# Varying a nanobody against an Aeromonas transglycosylase

The surface this nanobody covered in the models was a patch of helices and connecting loops on a transglycosylase SLT domain-containing protein from Aeromonas. It mixed aromatic and aliphatic side chains with several charged ones.

Target sequence: MSRIMVKAALAIATIMLSQQALAYSLKEYYAHQAPVIRSGAATSNKPSPAQGYKTSDPQFLQCFQDVGKRYNVNANLLIAHAIKESHLDPSAINRQPNGEAVGLMQIHSQWFQRLERDYHITRRMLLAEPCLNVSVGAWIIANNFSSRGVSWDTVGAYFGGYADSKADERLWYYGGKGGVREIYRRLQQGEDPMLVAGRR

Starting nanobody sequence: QVQLVESGGGVVQPGRSLRLSCAASGFISPGDPMGWYRQAPGKQRELVAYIIELFGLTRYADSVKGRFTISRDNSKNTMYLQMNSLKPEDTAVYYCARKRPFSTEPDYWGQGTQVTVSS

Predicted starting complex, target first:
């Protein structure tokens, strides 16, 4: 890696820290990175834990397996995010002073203009199409991993972004009893995701 | 840079099927919207279908929903349009196109392939 590429990466990181707190553009984030994070849709590094689906389970649970393969992200990690974010409720809306977050993965409204302009993905679609919601969330997660490495702090950036002032928010998101790390551990041990989400 | 070449057009009877192919000779990102457009004589060019592989997203014009299927094979750098239950009103020159995420219009177009549906 040349010194110029290292300096550019550091400058991008600084911009991302300031913009993640306000409204980071997907265009700027992806301008210099492959949007495909080592395509794992055709290949999985390790088998996921056995996924038994009950007839009473919502059909959107299948989305996490399909999307996880596409992004090479463990399906149980995606489910853990969705449990933390929405308790697996595809219609969830969390309104905030600076916007809202919608659906299974709680896609924040800061993304709506970009998603619609560049990909024709609307707020209504994010609420009506659970697999699309999961796909957008997984895309954000995969890009965070690509730019910052695979770590639990990077998982926390889904919620808090990378600003130094958001370190406690990142830790809250992934850490502790109700954090994504503990939810992921329970799912990896075979616990029923609907029970973990408090939906069964 | 990127060149797009359509193939698979022809003359068919109503109710039959055709599969159009769009071969690309350059890199197409999975995030780049790819689409099929068509232009009938005396009409404006219209979007028929598009695909954004990054999100598993496909969309269709109302006039072709349930009859046409867009797909992409990245190993062959080729996009397809499977056209079933063809009707005379599907008669047009079909173009494939690539849009960059930051553009409002496609930046690369194929030369087109003629589809004619008549008895």
């Amino acid at each position: 890696m040349s010194r110029i590429m290292v300096k550019a990466a550091l400058a991008i990181a600084t911009i991302m820290l300031s913009q993640q707190a306000l409204a980071y553009s997907l265009k700027e984030y992806y301008a210099h990175q492959a949007p495909v994070i080592r395509s794992g849709a055709a290949t999985s590094n390790k088998p996921s834990p056995a996924q038994g689906y009950k007839t009473s389970d919502p059909q959107f649970l299948q989305c996490f397996q399909d999307v996880g393969k596409r992004y090479n992200v463990n399906a149980n990690l995606l489910i853990a995010h969705a449990i933390k974010e929405s308790h697996l409720d595809p219609s969830a809306i969390n309104r905030q002073p600076n916007g809202e977050a919608v659906g299974l993965m709680q896609i924040h409204s800061q993304w709506f203009q970009r998603l619609e302009r560049d990909y024709h993905i609307t707020r209504r679609m994010l609420l009506a199409e659970p697999c699309l919601n999961v796909s957008v969330g997984a895309w954000i997660i995969a890009n965070n991993f690509s730019s910052r490495g695979v770590s639990w702090d990077t998982v926390g950036a889904y919620f808090g972004g990378y600003a130094d002032s958001k370190a406690d928010e990142r830790l809250w998101y992934y850490g502790g009893k109700g954090g994504v790390r503990e939810i992921y551990r329970r799912l990896q041990q075979g616990e029923d995701p609907m029970l973990v989400a408090g939906r069964r | 840079q990127v060149q797009l070449v359509e193939s698979g057009g022809g003359v068919v009877q109503p109710g039959r099927s055709l599969r159009l192919s769009c071969a690309a000779s350059g890199f197409i990102s999975p995030g780049d919207p790819m689409g099929w457009y068509r232009q009938a004589p005396g009409k404006q060019r219209e979007l028929v279908a598009y695909i954004i592989e990054l999100f598993g997203l496909t969309r269709y014009a109302d006039s072709v929903k349930g009859r046409f299927t867009i797909s992409r094979d990245n190993s062959k750098n080729t996009m397809y349009l499977q056209m079933n239950s063809l009707k005379p009103e599907d008669t047009a020159v079909y173009y494939c196109a690539r849009k960059r995420p930051f553009s409002t219009e496609p930046d690369y177009w194929g030369q087109g392939t003629q589809v004619t549906v008549s008895s």

Every structure and every effect on binding here was computed rather than measured. Residues are numbered sequentially along each chain, not by an antibody scheme.

At the start, the binder's CDR2 loop lay against target residues including Tyr71, Tyr119, Ile121 and Trp139, while CDR3 met the target's Asp118 and Tyr119.

Design 1. The swap I52E replaced a CDR2 isoleucine that rested against the target's Tyr119. According to the structural model, it greatly decreased binding. No reliable pose emerged, but a carboxylate would probably be costly to strip of water beside that aromatic ring.

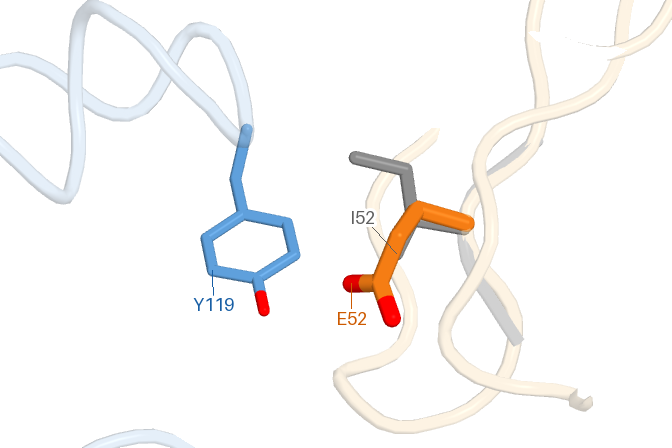
I52E laid onto the earlier pose beside target Tyr119, with the old side chain gray, the new one orange and the target blue. Each close-up shows one of several predicted models, with close polar atoms joined by dashes; the text counts only contacts that most of the models share.

Design 2. L54V shortened a CDR2 leucine that touched the target's Tyr71 and Trp139 and made a backbone hydrogen bond to Tyr71. The prediction was that binding would weaken sharply from the starting level. The binder could not be placed with confidence. Valine branches closer to the backbone and may have fallen short of the rings.

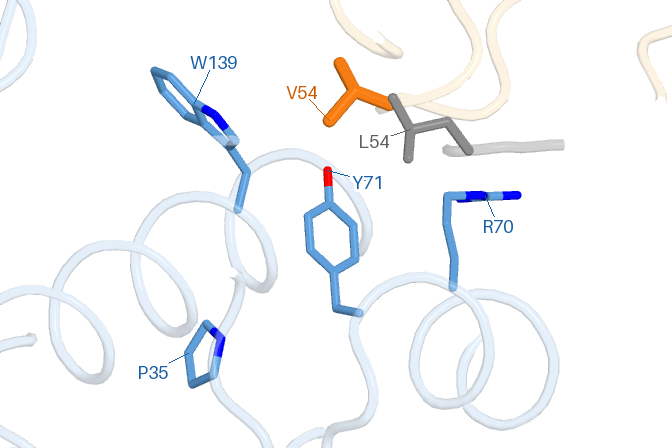
L54V near target Pro35, Arg70, Tyr71 and Trp139.

Design 3. L54Y changed the same leucine, while L57G removed a CDR2 side chain lying against the target's Ile121 and Met125. Predicted affinity fell far below that of the start, and the pose was uncertain. Crowding by tyrosine or lost packing at glycine could each have been responsible.

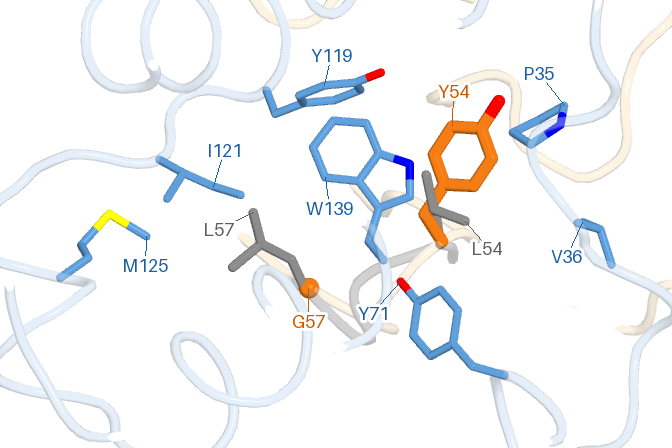
L54Y and L57G laid onto the earlier pose, with target Tyr71, Ile121, Met125 and Trp139.

Design 4. F55Y added a hydroxyl to a CDR2 ring nestled among the target's Tyr119, Ile121, Ser135, Val136 and Trp139. F102W enlarged a CDR3 ring beside the target's Asp118. This form was predicted to grip far less tightly than the start, and it had no dependable pose. A buried hydroxyl or the larger ring may have fitted poorly.

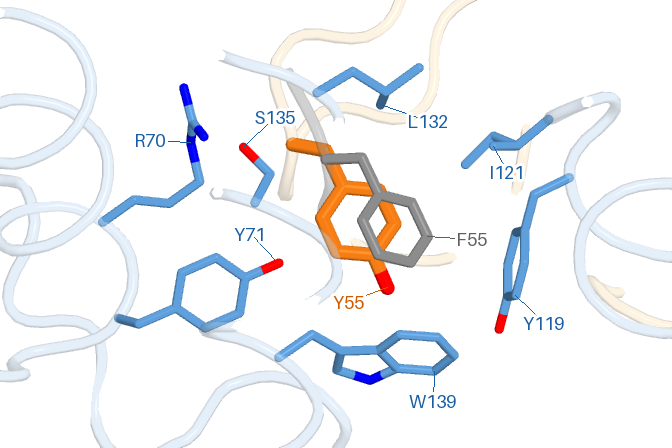
F55Y laid onto the earlier pose among target Tyr119, Ile121, Ser135 and Trp139.

Design 5. F102G removed the CDR3 ring that leaned on the target's Asp118. In the model, this greatly increased binding, and the variant became the best design so far. Gly102 only grazed the target's Arg117 and Asp118. A large hydrophobic group may have suited that charged spot badly, or glycine may have let the loop settle more comfortably.

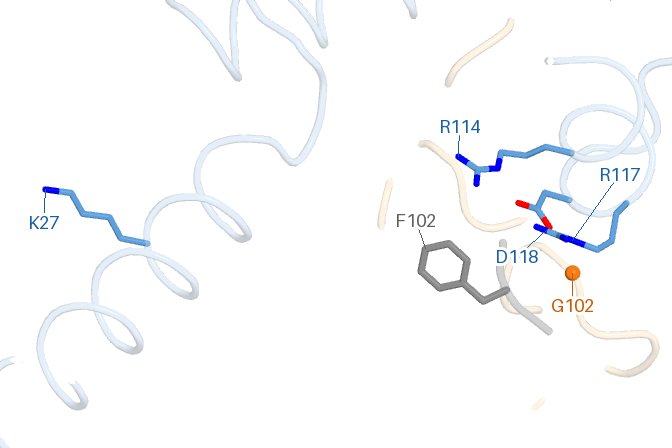
F102G with target Lys27, Arg114, Arg117 and Asp118.

Design 6. With Gly102 carried forward, S29G changed a CDR1 serine without lasting target contact, and I52V trimmed the isoleucine against the target's Tyr119. With both introduced, binding was expected to weaken. The pose shifted, Gly29 remained unengaged, and Val52 scarcely reached Tyr119. Looser packing or a more flexible CDR1 might explain the loss.

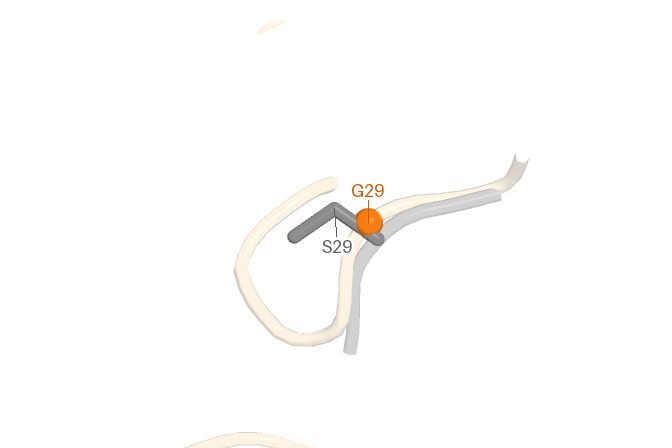
S29G, with the old binder laid onto the new pose and no target residue near enough to draw.

Design 7. L54P put proline in place of the leucine against the target's Tyr71 and Trp139. Computed affinity fell steeply relative to design 5, with no trustworthy pose. Proline lacks leucine's reach, restricts the backbone and has no amide hydrogen, so it may have disturbed both the packing and the hydrogen bond to Tyr71.

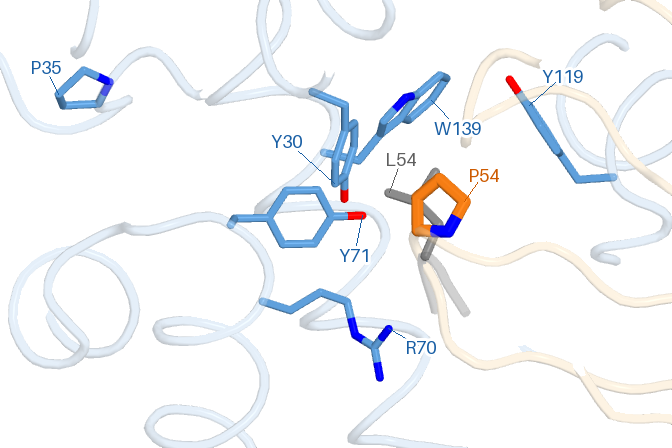
L54P near target Arg70, Tyr71, Tyr119 and Trp139.

Design 8. R59T replaced the CDR2 arginine that formed a salt bridge with the target's Glu129. This form was modelled as gripping less tightly than design 5. Thr59 made no persistent contact, although the binder's Leu57 gained one with the target's Met125. The lost charge pair was the likely cause, since threonine is short and neutral.

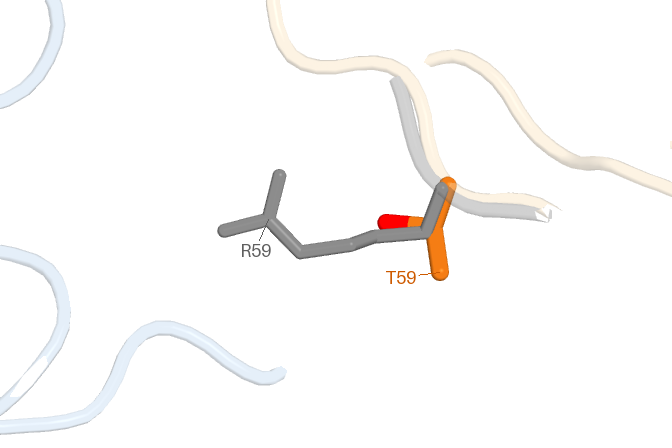
R59T, with the old binder laid onto the new pose and no target residue within drawing range.

Design 9. F27Y altered a CDR1 residue with no regular target contact, and I52N put a polar amide in place of the isoleucine on the target's Tyr119. According to the model, the pair decreased binding severely. Tyr27 stayed unengaged, and Asn52 only brushed Tyr119. In a shifted pose, the binder's Leu57 met target Ile121, and its Lys99 traded a hydrogen bond to target His120 for one to the backbone of Arg117. Polarity at position 52 was a plausible culprit, as in design 1, though it was not isolated here.

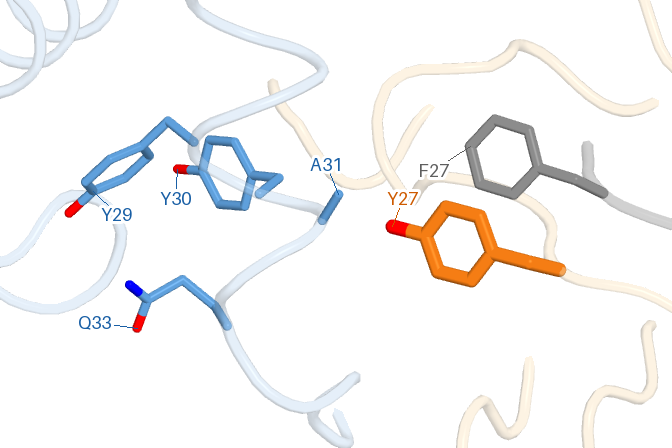
F27Y near target Tyr29, Tyr30, Ala31 and Gln33.

Design 10. G31W enlarged a CDR1 glycine that skimmed the target's Tyr119. F55D replaced the ring in the largely hydrophobic pocket, which in design 5 also included the target's Leu132. The forecast was that binding would weaken drastically, and no convincing pose was found. Burying a charge in that pocket would probably be costly, though the tryptophan may also have interfered.

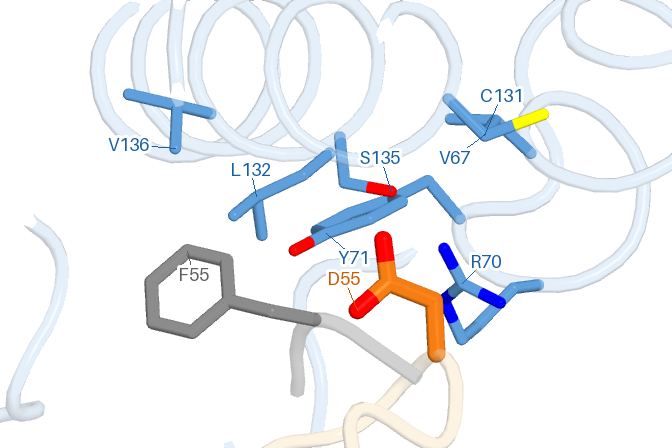
F55D laid onto the earlier pose, with target Tyr71, Leu132, Ser135 and Val136.

Design 11. P30G changed a CDR1 proline without stable target contact, and K99M replaced the CDR3 lysine hydrogen-bonded to the target's His120. Predicted affinity dropped far below that of design 5, and the placement was unreliable. Methionine cannot stand in for lysine as a hydrogen bond donor, and glycine may have loosened CDR1. Either could have mattered.

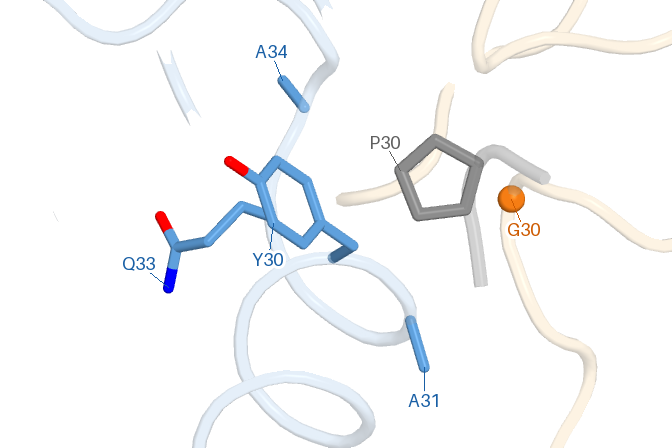
P30G near target Tyr30, Ala31, Gln33 and Ala34.

Design 12. G31F added a ring where glycine lightly touched the target's Tyr119, and R100M replaced a CDR3 arginine with no consistent target partner. This form was predicted to hold on much less tightly. Phe31 met the target's Tyr71, Tyr119 and Trp139, and the pose moved. The binder's Leu57 gained contact with target Ile121 and Met125, but its Leu54 lost Trp139. The new ring may have displaced better packing, although R100M could share the blame.

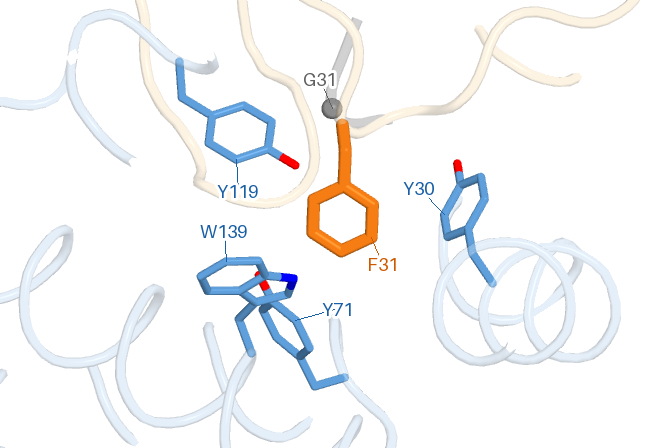
G31F among target Tyr30, Tyr71, Tyr119 and Trp139.

Design 13. G56D changed a CDR2 glycine that grazed the target's Arg70, and G102F restored the ring where glycine brushed the target's Arg117 and Asp118. The model indicated a large decrease in binding and gave no firm pose. Undoing the swap from design 5 probably contributed, leaving the aspartate's own effect unknown.

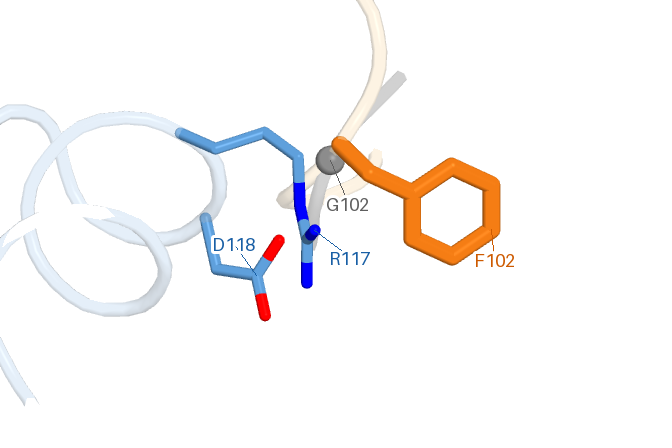
G102F beside target Arg117 and Asp118.

Design 14. P33L replaced a CDR1 proline in faint contact with the target's Asp118, and I52V again shortened the isoleucine on the target's Tyr119. With both introduced, binding was predicted to improve over design 5, making this the best design so far. Leu33 and Val52 both pressed against Tyr119, and the binder's Leu57 gained contact with target Ile121. Since I52V had fared worse alongside S29G, leucine may have filled space that valine left open, but neither swap was tested alone.

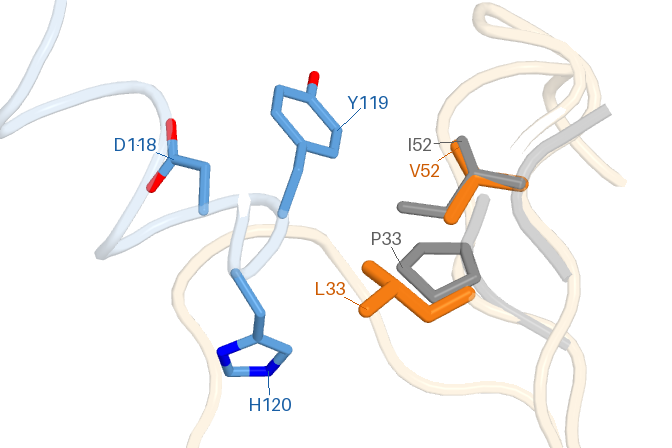
P33L and I52V with target Asp118, Tyr119 and His120, the old binder laid onto the new pose.

Design 15. Building on design 14, G31M extended the glycine at the edge of the target's Tyr119, and L54F replaced the leucine against the target's Tyr71 and Trp139. Modelled affinity fell a long way. Phe54 kept leucine's contacts, Met31 reached Tyr119 and Trp139, and the binder's Phe55 gained a backbone hydrogen bond to Tyr71. These contacts did not explain the loss, though a shift in pose suggested crowding.

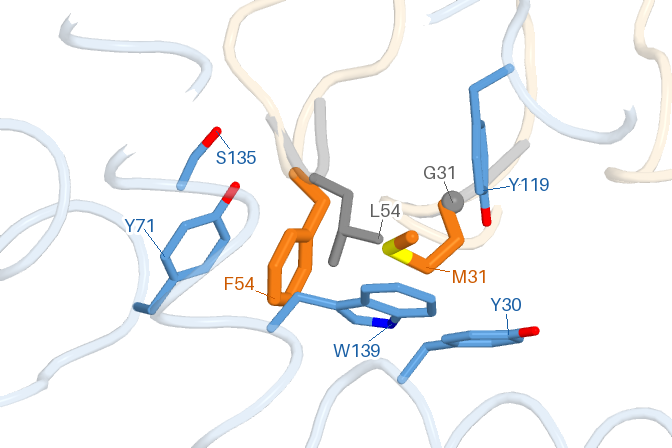
L54F and G31M with target Tyr71, Tyr119 and Trp139, the old binder laid onto the new pose.

Design 16. P30S changed the CDR1 proline that had no lasting target contact. F55Y altered the pocket phenylalanine, which in design 14 also made a backbone hydrogen bond to the target's Ser135. This form was expected to grip far less tightly, and its pose was unresolved. As in design 4, the hydroxyl may have been hard to bury, but again a second swap clouded the cause.

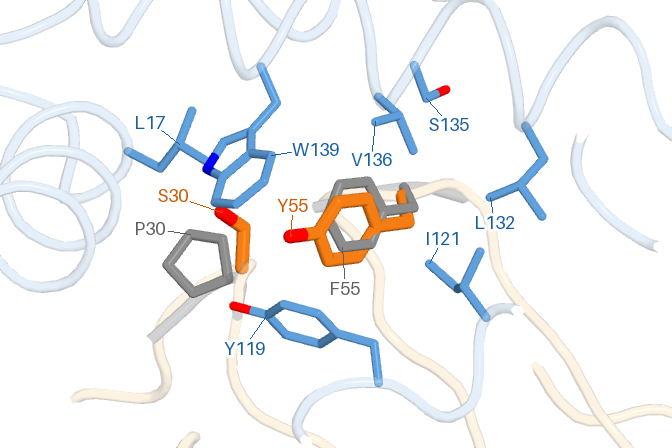
F55Y and P30S laid onto the earlier pose, with target Tyr119, Ile121, Leu132, Ser135 and Trp139.

The best overall was design 14, which carried P33L, I52V and F102G. It was predicted to bind far better than the start, with a confidently modelled interface.

Final nanobody sequence: QVQLVESGGGVVQPGRSLRLSCAASGFISPGDLMGWYRQAPGKQRELVAYIVELFGLTRYADSVKGRFTISRDNSKNTMYLQMNSLKPEDTAVYYCARKRPGSTEPDYWGQGTQVTVSS

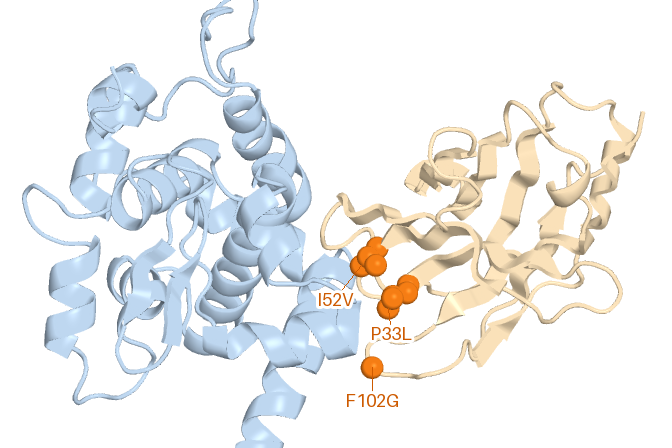
The final complex, with the target pale blue, the binder pale orange and side chains that differ from the start as orange spheres.

For this target, the predictions favored a closely fitted hydrophobic CDR2. The binder's Phe55 sat among target Tyr119, Ile121, Leu132, Ser135, Val136 and Trp139, with Leu54 against target Tyr71 and Trp139, and Leu57 against target Ile121 and Leu132. The target's Tyr119 suited nonpolar neighbors, supplied by the binder's Leu33, Val52 and Pro101. Polar links completed the interface: binder Arg59 to target Glu129, binder Lys99 to target His120, and binder Tyr50 to the backbone of target Tyr119.

Within the binder, the predictions most clearly favored glycine over phenylalanine at 102, leucine over valine or proline at 54, keeping the salt bridge at 59, and avoiding negative charge at 52. On the less certain evidence of paired swaps, they also discouraged polar groups at 52 and 55, aromatic rings at 54, and bulk at 31, even where that bulk added contacts.